User: The arsenate reductase ArsC has a tryptophan at the end of a strand, in the middle of the site this antibody Fv is modelled against. What surrounds it?

Target: MSEKPSVLFVCVHNAGRSQMAAAWLAHLAGDRIEVRSAGSAPADQVNPAAVMAMREAGIDITAETPKVLTIDAVKASDVCITMGCGDTCPVFPGKRYIDWPLEDPSGRDIEAVRPIRDEIKKLVENLIEEIAPTNPKRTV

Starting Fv: VH: QVQLVQSGAEVKKPGASVKVSCKASGYTSLHDQVHWVRQAPGQGLEWMGYILPLNGRAKYNEKFKGKATMTSDTSASTAYMELSSLRSDDTAVYYCARDTLRDSSSLYWGQGTTVTVSS VL: DIVMTQSPSTLSASVGDRVTITCKASQSVFGILAWYQQKPGKAPKLLISDATTLQSGVPSRFSGSGSGTEFTLTISSLQPDDFATYFCQQIGPSRWTFGQGTKLEIK

Backbone model:
């Protein structure tokens, strides 16, 4: 039973890609999907260019703090989505694991980050349609 | 259910290129990853990489970077894998396989495409 | 870099035998482990997903077990249709890795 699906986004630093993905998912799906993010080697802070890029979209992520990937976070999530951290995510039976090939925003200015932000939005929109559609159909 | 139909067998000379197609029928998702797997005669299965049709980006096994190019045409529900600068040791059966988000136990394979490289 | 090693590489057995095939990972498998059957000229057929989950239409004489670094495919009573090559596969988040295969031959 998947009353409320849960998604974990993982990248290396939990400062760019996974933070933008988590923010998009929370914004677009509201309370229909539980969202987490983590990093295999978390940075000290969220990437300032990612903060600016998400602010342009009306989404504030300044309160977010990069956090280390834990076994408990993986176990608590129905879907784990990796975004450039390789095969460092622990894998458990009955959970779905997906890799999103995305450009790394680390060290990039706002001009380089904007297309990554927008690409992530499209990926997240399609994910929502698959796991929590607004007019739900029987899940296979 | 998903069915994957690959293009027919190819015979090529060394130095040529070949483009194998993998057409999906049935219900598909743009989140479905399309993987490519090689099997040389009498050998095991070797993962070559995958493409995500949703954003058109591919990830390659390092061994095949520069040799293989993966693309997709979402309007035709078709993925492509092109091999360049063919050598005799590129002779193999090439499979596409589709990993679907909707059903974690569902992994669909194409029938395979035999590529033969000979003088 | 996970290396999947199957044993034995070739197995000779008779109809009715119980056979086991082992797949060992070079490090703890964080990906999903699958077992495939492949007959000559055919694509691999998925038998077992998630190490233990039998796929629809696969006979109940097939079973999978194991965790961590060591996994086993068992055929409880071998039938003529079971002579084929078997592969394990680790399905990681970002790549796939296959064992080298085990050819199951009639004795």

Expert: That tryptophan, W100, closes the strand running from R96. Nearby are a helix bearing E119, L123, L127 and E130, and a loop containing P90, V91 and F92. Antibody residues here are marked VH or VL, and unmarked ones belong to the target. Each chain is numbered sequentially. All structures and outcomes come from computational prediction, so real binding may differ.

User: What does VH L101W + VL D50H + VL P93T do?

Expert: VH L101 rests against R96, I98 and E130, and its backbone hydrogen-bonds to R96. VL D50 grazes target P93 and G94, while VL P93 meets T82, D87 and V91. This mutant ranks worse than the start. The tryptophan reaches further, to V79, L127 and I131, but the threonine keeps only D87. Lost loop packing may outweigh the added reach, though no mutation is isolated.

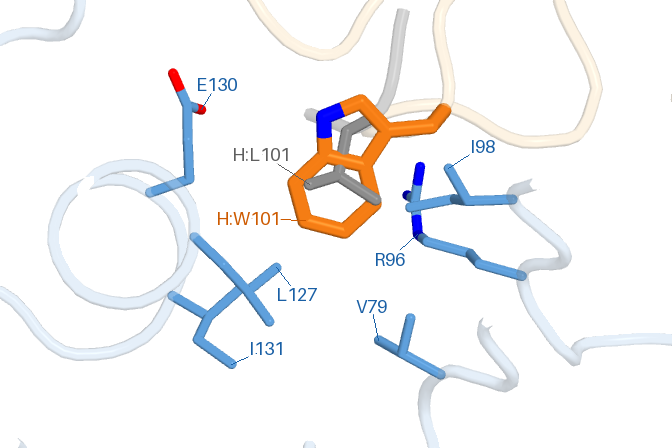
VH L101W near V79, R96, I98 and E130, with the old side chain gray, the new one orange and target residues blue. Throughout, dashed lines are the polar contacts of just the one model drawn; the discussion ignores those that don't recur across predictions.

User: And VH L101F + VL G31A?

Expert: The same leucine is replaced, along with a glycine that has no consistent contact. The pair is predicted to be advantageous and becomes the parent sequence, the baseline for further mutations. The phenylalanine lies against V79, R96, E130 and I131, the alanine brushes V91, and VH H31 loses W100. The ring plausibly suits this partly hydrophobic patch, but either mutation could contribute.

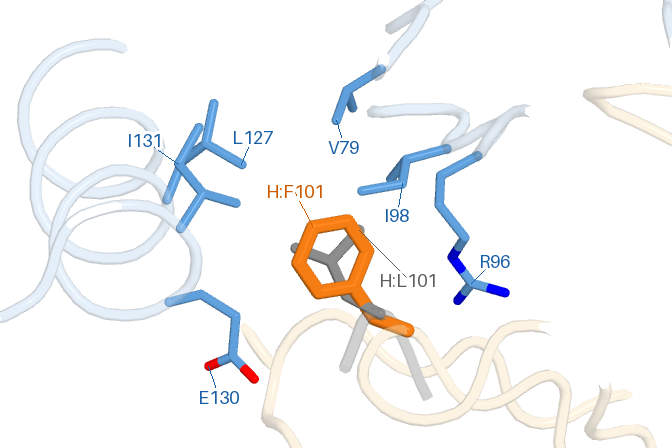
VH L101F among target V79, R96, E130 and I131.

User: What about VH S29I + VH R57E?

Expert: VH S29 hydrogen-bonds to E130, and VH R57 lies on P101 while forming a salt bridge with E119. The predicted loss is large, and the mutant cannot be placed reliably on the target. Glutamate probably repels E119, and isoleucine cannot replace the serine's hydrogen bond.

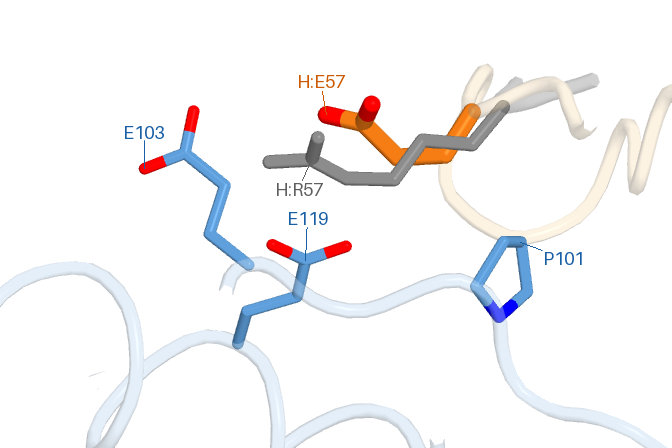
VH R57E with target P101, E103 and E119.

User: How does VH R57E + VL F30I fare?

Expert: Besides that arginine, this replaces a ring that touches I71, P90 and F92, at a position sharing a backbone hydrogen bond with V91. It ranks far worse, with no dependable model of the complex. The repeated charge reversal is the natural suspect, although losing the ring may also matter.

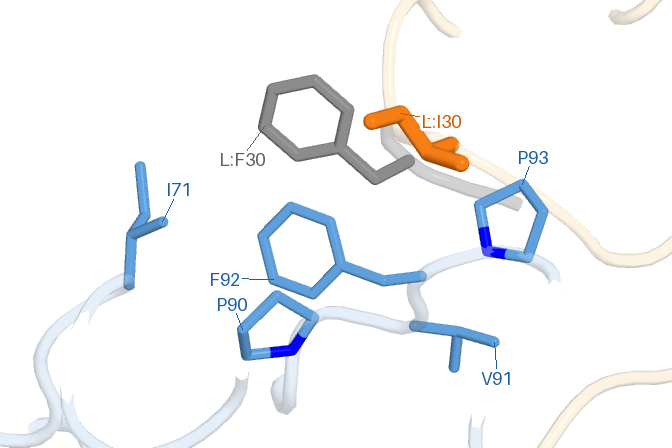
VL F30I beside target I71, P90, V91 and F92.

User: What happens with VH R57N + VH R102L + VL A31G?

Expert: VH R57 pairs with E119, VH R102 pairs with E130, and VL A31 skims V91. Predicted binding is greatly reduced. The asparagine hydrogen-bonds to E119 and the P101 backbone, but VH N55 loses its own bond to that backbone. The leucine and glycine make only glancing contacts. Removing salt bridges to the acidic helix is a likely cause.

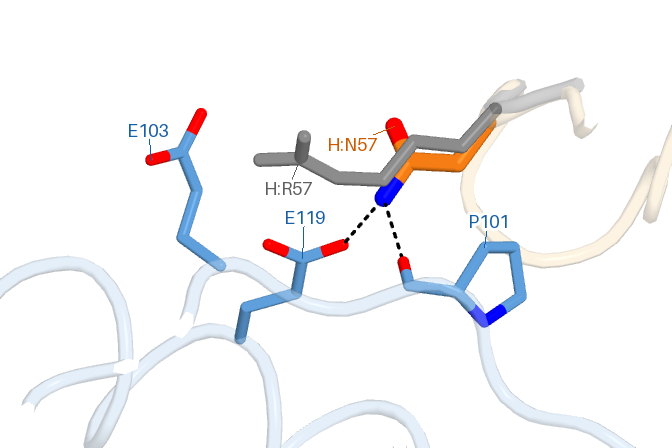
VH R57N with target P101, E103 and E119.

User: And VH S29D + VH N55T?

Expert: VH S29 bonds to E130. VH N55 hydrogen-bonds to E119 and the P101 backbone, and leans on L123. The pair is predicted to destabilize the complex severely, leaving no trustworthy arrangement. Aspartate may repel E130, and the shorter, branched threonine may miss the asparagine's partners.

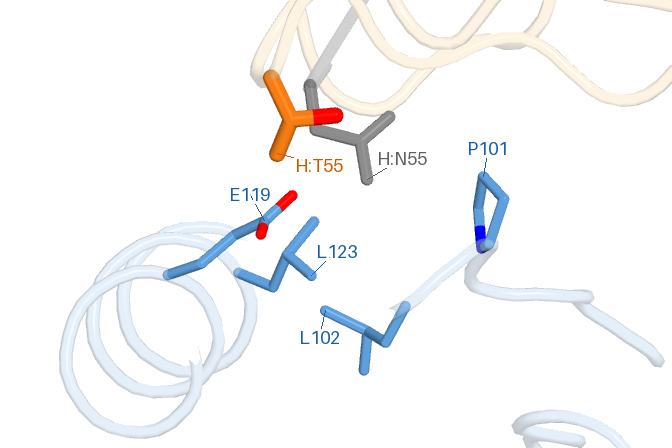
VH N55T near target P101, E119 and L123.

User: What about VH N55D alone?

Expert: This swaps the amide linking P101 and E119 for an acid of nearly the same shape. It ranks far worse, and its placement is uncertain. Aspartate's side chain cannot donate hydrogen bonds and would bring negative charge beside E119, so shape alone seems insufficient here.

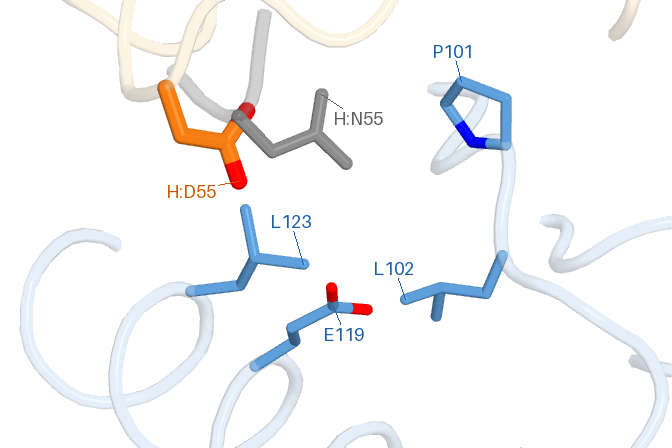
VH N55D near target P101, E119 and L123.

User: What does VL D50I do?

Expert: In the parent sequence, the aspartate sits against target P93. The mutation is predicted to be damaging. Isoleucine keeps that contact, while VH F101 loses I131. These small shifts do not clearly explain the result.

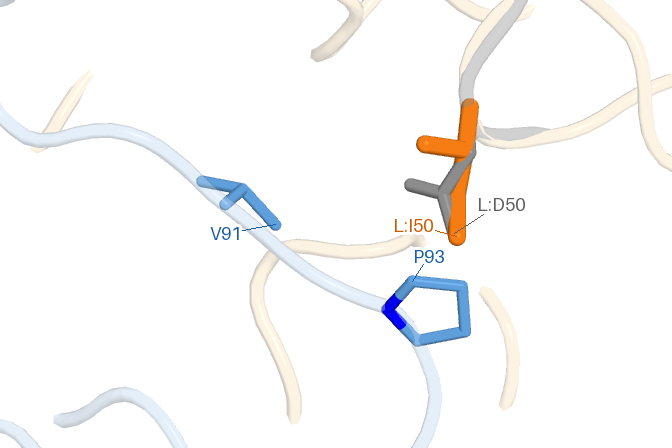
VL D50I beside target V91 and P93, with the old binder overlaid on the new pose.

User: How about VH H31W?

Expert: The histidine lies between strand and helix, touching I98, N126, L127 and E130. Tryptophan is predicted to stabilize the complex and joins the parent sequence. It keeps those neighbors and adds W100, although VH F101 loses I131. The larger ring probably fills this space more completely and buries more hydrophobic surface.

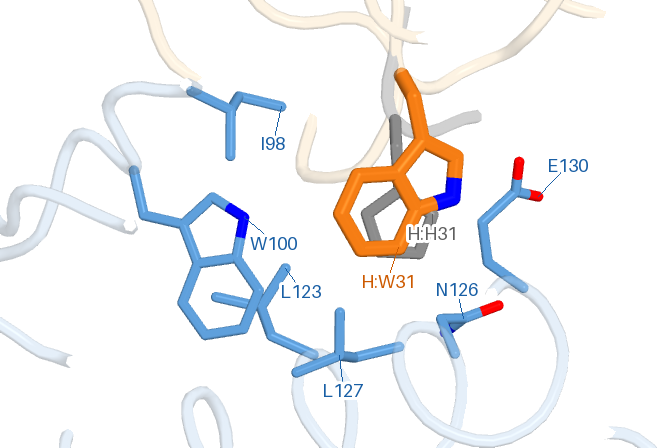
VH H31W among target I98, W100, N126, L127 and E130.

User: And VH Q33Y?

Expert: The glutamine hydrogen-bonds to the backbone of target D99. Replacing it brings a large predicted loss, with no convincing docked structure. A bulky, rigid tyrosine may be unable to fit so near the strand and preserve that bond.

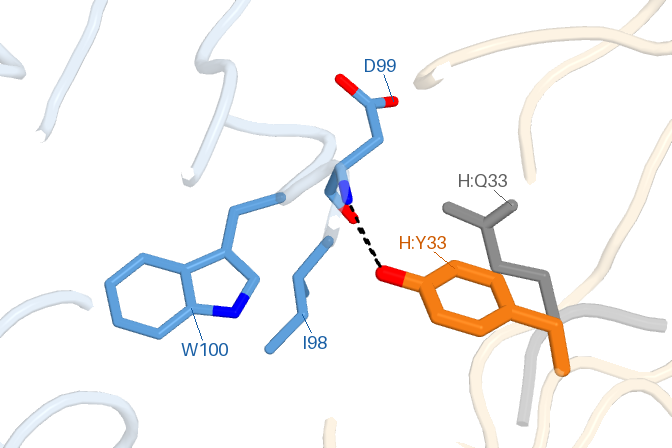
VH Q33Y by target I98, D99 and W100.

User: What about VH Q33R + VH L52V?

Expert: That glutamine changes together with a leucine covering I98, W100 and P101. The mutant ranks far worse, and its contacts cannot be read reliably. Arginine, like tyrosine, may be too large here, while valine may fall short of the leucine's partners.

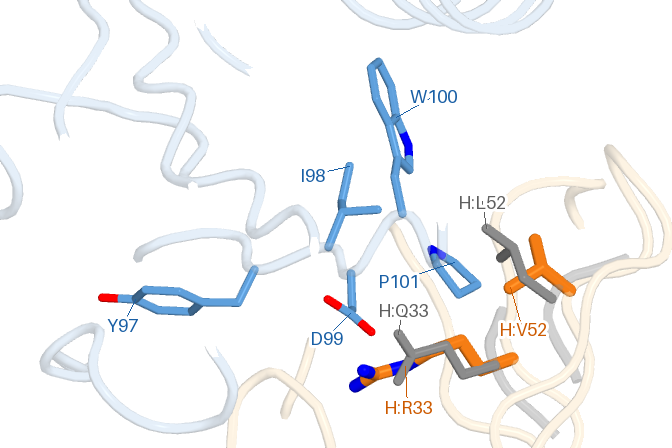
VH Q33R + VH L52V along target Y97 to P101.

User: How does VH Y50N + VH K59R compare?

Expert: Both original residues hold target D99, the tyrosine through packing and hydrogen bonds to its side chain and backbone, the lysine through a salt bridge. Predicted binding is reduced. Arginine preserves the bridge and reaches P101, but asparagine makes no lasting contact, and VH Q33 loses its bond to the strand. Losing the tyrosine's reach is the likelier cause.

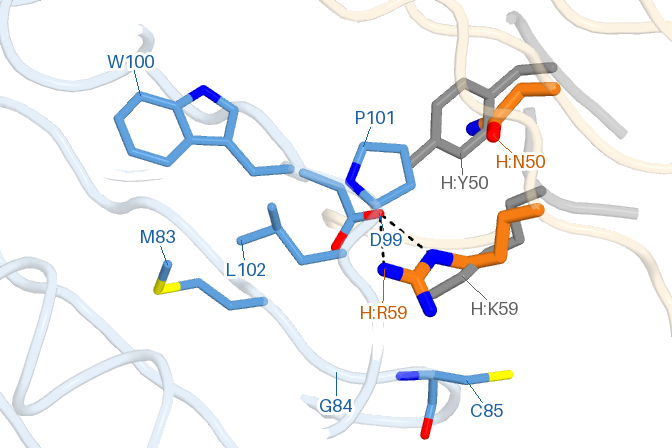
VH Y50N + VH K59R around target D99, W100 and P101.

User: What does VH D99Q + VL A31G + VL I91H do?

Expert: Neither VH D99 nor VL I91 touches the target consistently, and VL A31 only grazes V91. The combination gives a predicted gain and becomes the parent sequence. The glutamine and histidine both hydrogen-bond to Y97, and the restored glycine brushes target P93. VH S104 also gains a bond to the Y97 backbone, the VH F101 backbone bonds to R96, and VH Q33 meets I98. Closer polar pairing with the strand probably helps, though the credit cannot be divided.

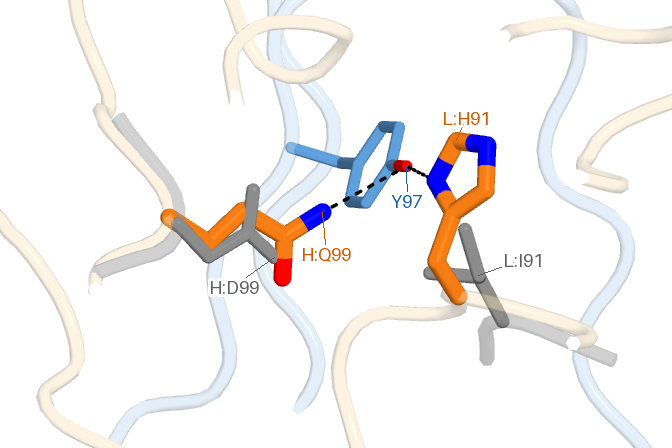
VH D99Q + VL I91H around target Y97.

User: And VH L52M + VH Q99Y?

Expert: The leucine now touches I98 and P101, and the glutamine bonds to Y97. This mutant ranks worse. Methionine trades I98 for W100. Tyrosine lies against Y97 and I98 and bonds to the Y97 backbone, while VH S104 loses its bond there. VH R102 gains a salt bridge with E130, but the added contacts may not repay the disturbed network around Y97.

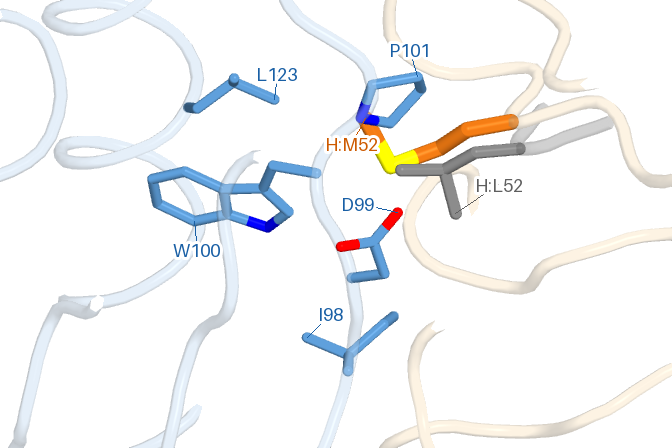
VH L52M near target I98, W100 and P101.

User: What about VL H91L?

Expert: The histidine hydrogen-bonds to Y97 through both its side chain and backbone. Leucine is predicted to be damaging. It makes no stable contact, and VH Q99, VL I32 and VL P93 all lose interactions with Y97. The histidine therefore seems to help organize the antibody around this tyrosine.

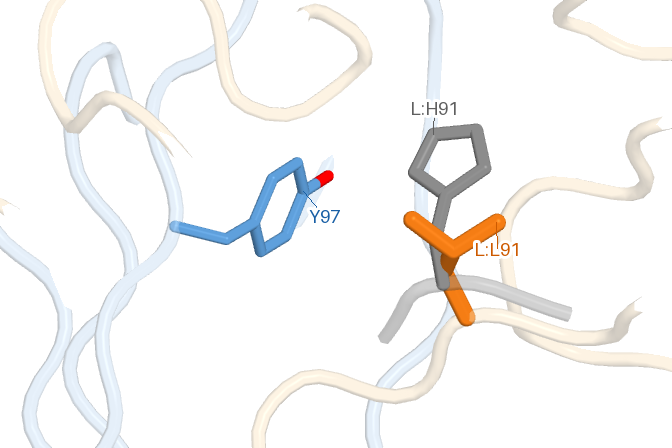
VL H91L beside target Y97.

User: Which design ranks best overall?

Expert: The one carrying VH H31W + VH D99Q + VH L101F + VL I91H. It ranks far better than the start, and its interface is predicted with confidence.

Final Fv: VH: QVQLVQSGAEVKKPGASVKVSCKASGYTSLWDQVHWVRQAPGQGLEWMGYILPLNGRAKYNEKFKGKATMTSDTSASTAYMELSSLRSDDTAVYYCARQTFRDSSSLYWGQGTTVTVSS VL: DIVMTQSPSTLSASVGDRVTITCKASQSVFGILAWYQQKPGKAPKLLISDATTLQSGVPSRFSGSGSGTEFTLTISSLQPDDFATYFCQQHGPSRWTFGQGTKLEIK

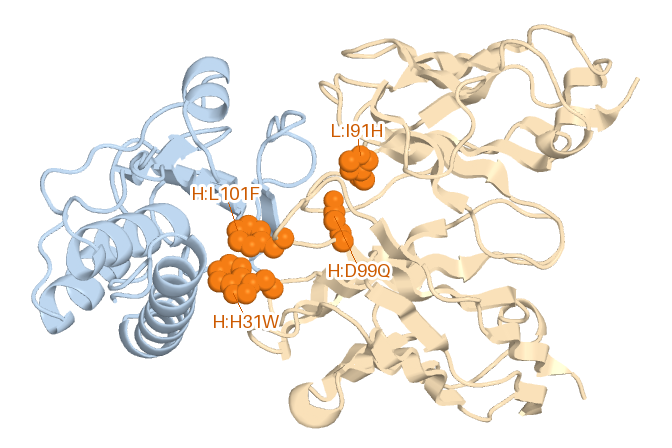
The final complex, with the target pale blue, the binder pale orange and side chains that differ from the start as orange spheres.

User: So what does this target want from a binder?

Expert: The predictions favor aromatic rings where strand meets helix: tryptophan at VH 31 and, less directly supported, phenylalanine at VH 101. Around Y97 they favor hydrogen-bonding partners, with histidine at VL 91 alongside VH Q99 and VH S104. Target D99 is held by VH Q33, VH Y50 and VH K59, while E119 suits an amide at VH 55 and a positive charge at VH 57. VH L52 covers I98 and P101, and VL F30 and VL I32 cover the hydrophobic loop.

The predictions disfavor acids facing E119, bulkier residues at VH 33, leucine at VL 91 and isoleucine at VL 50. Mutants that shorten VH Y50 or alter VH L52 also rank worse, though those changes never appear alone.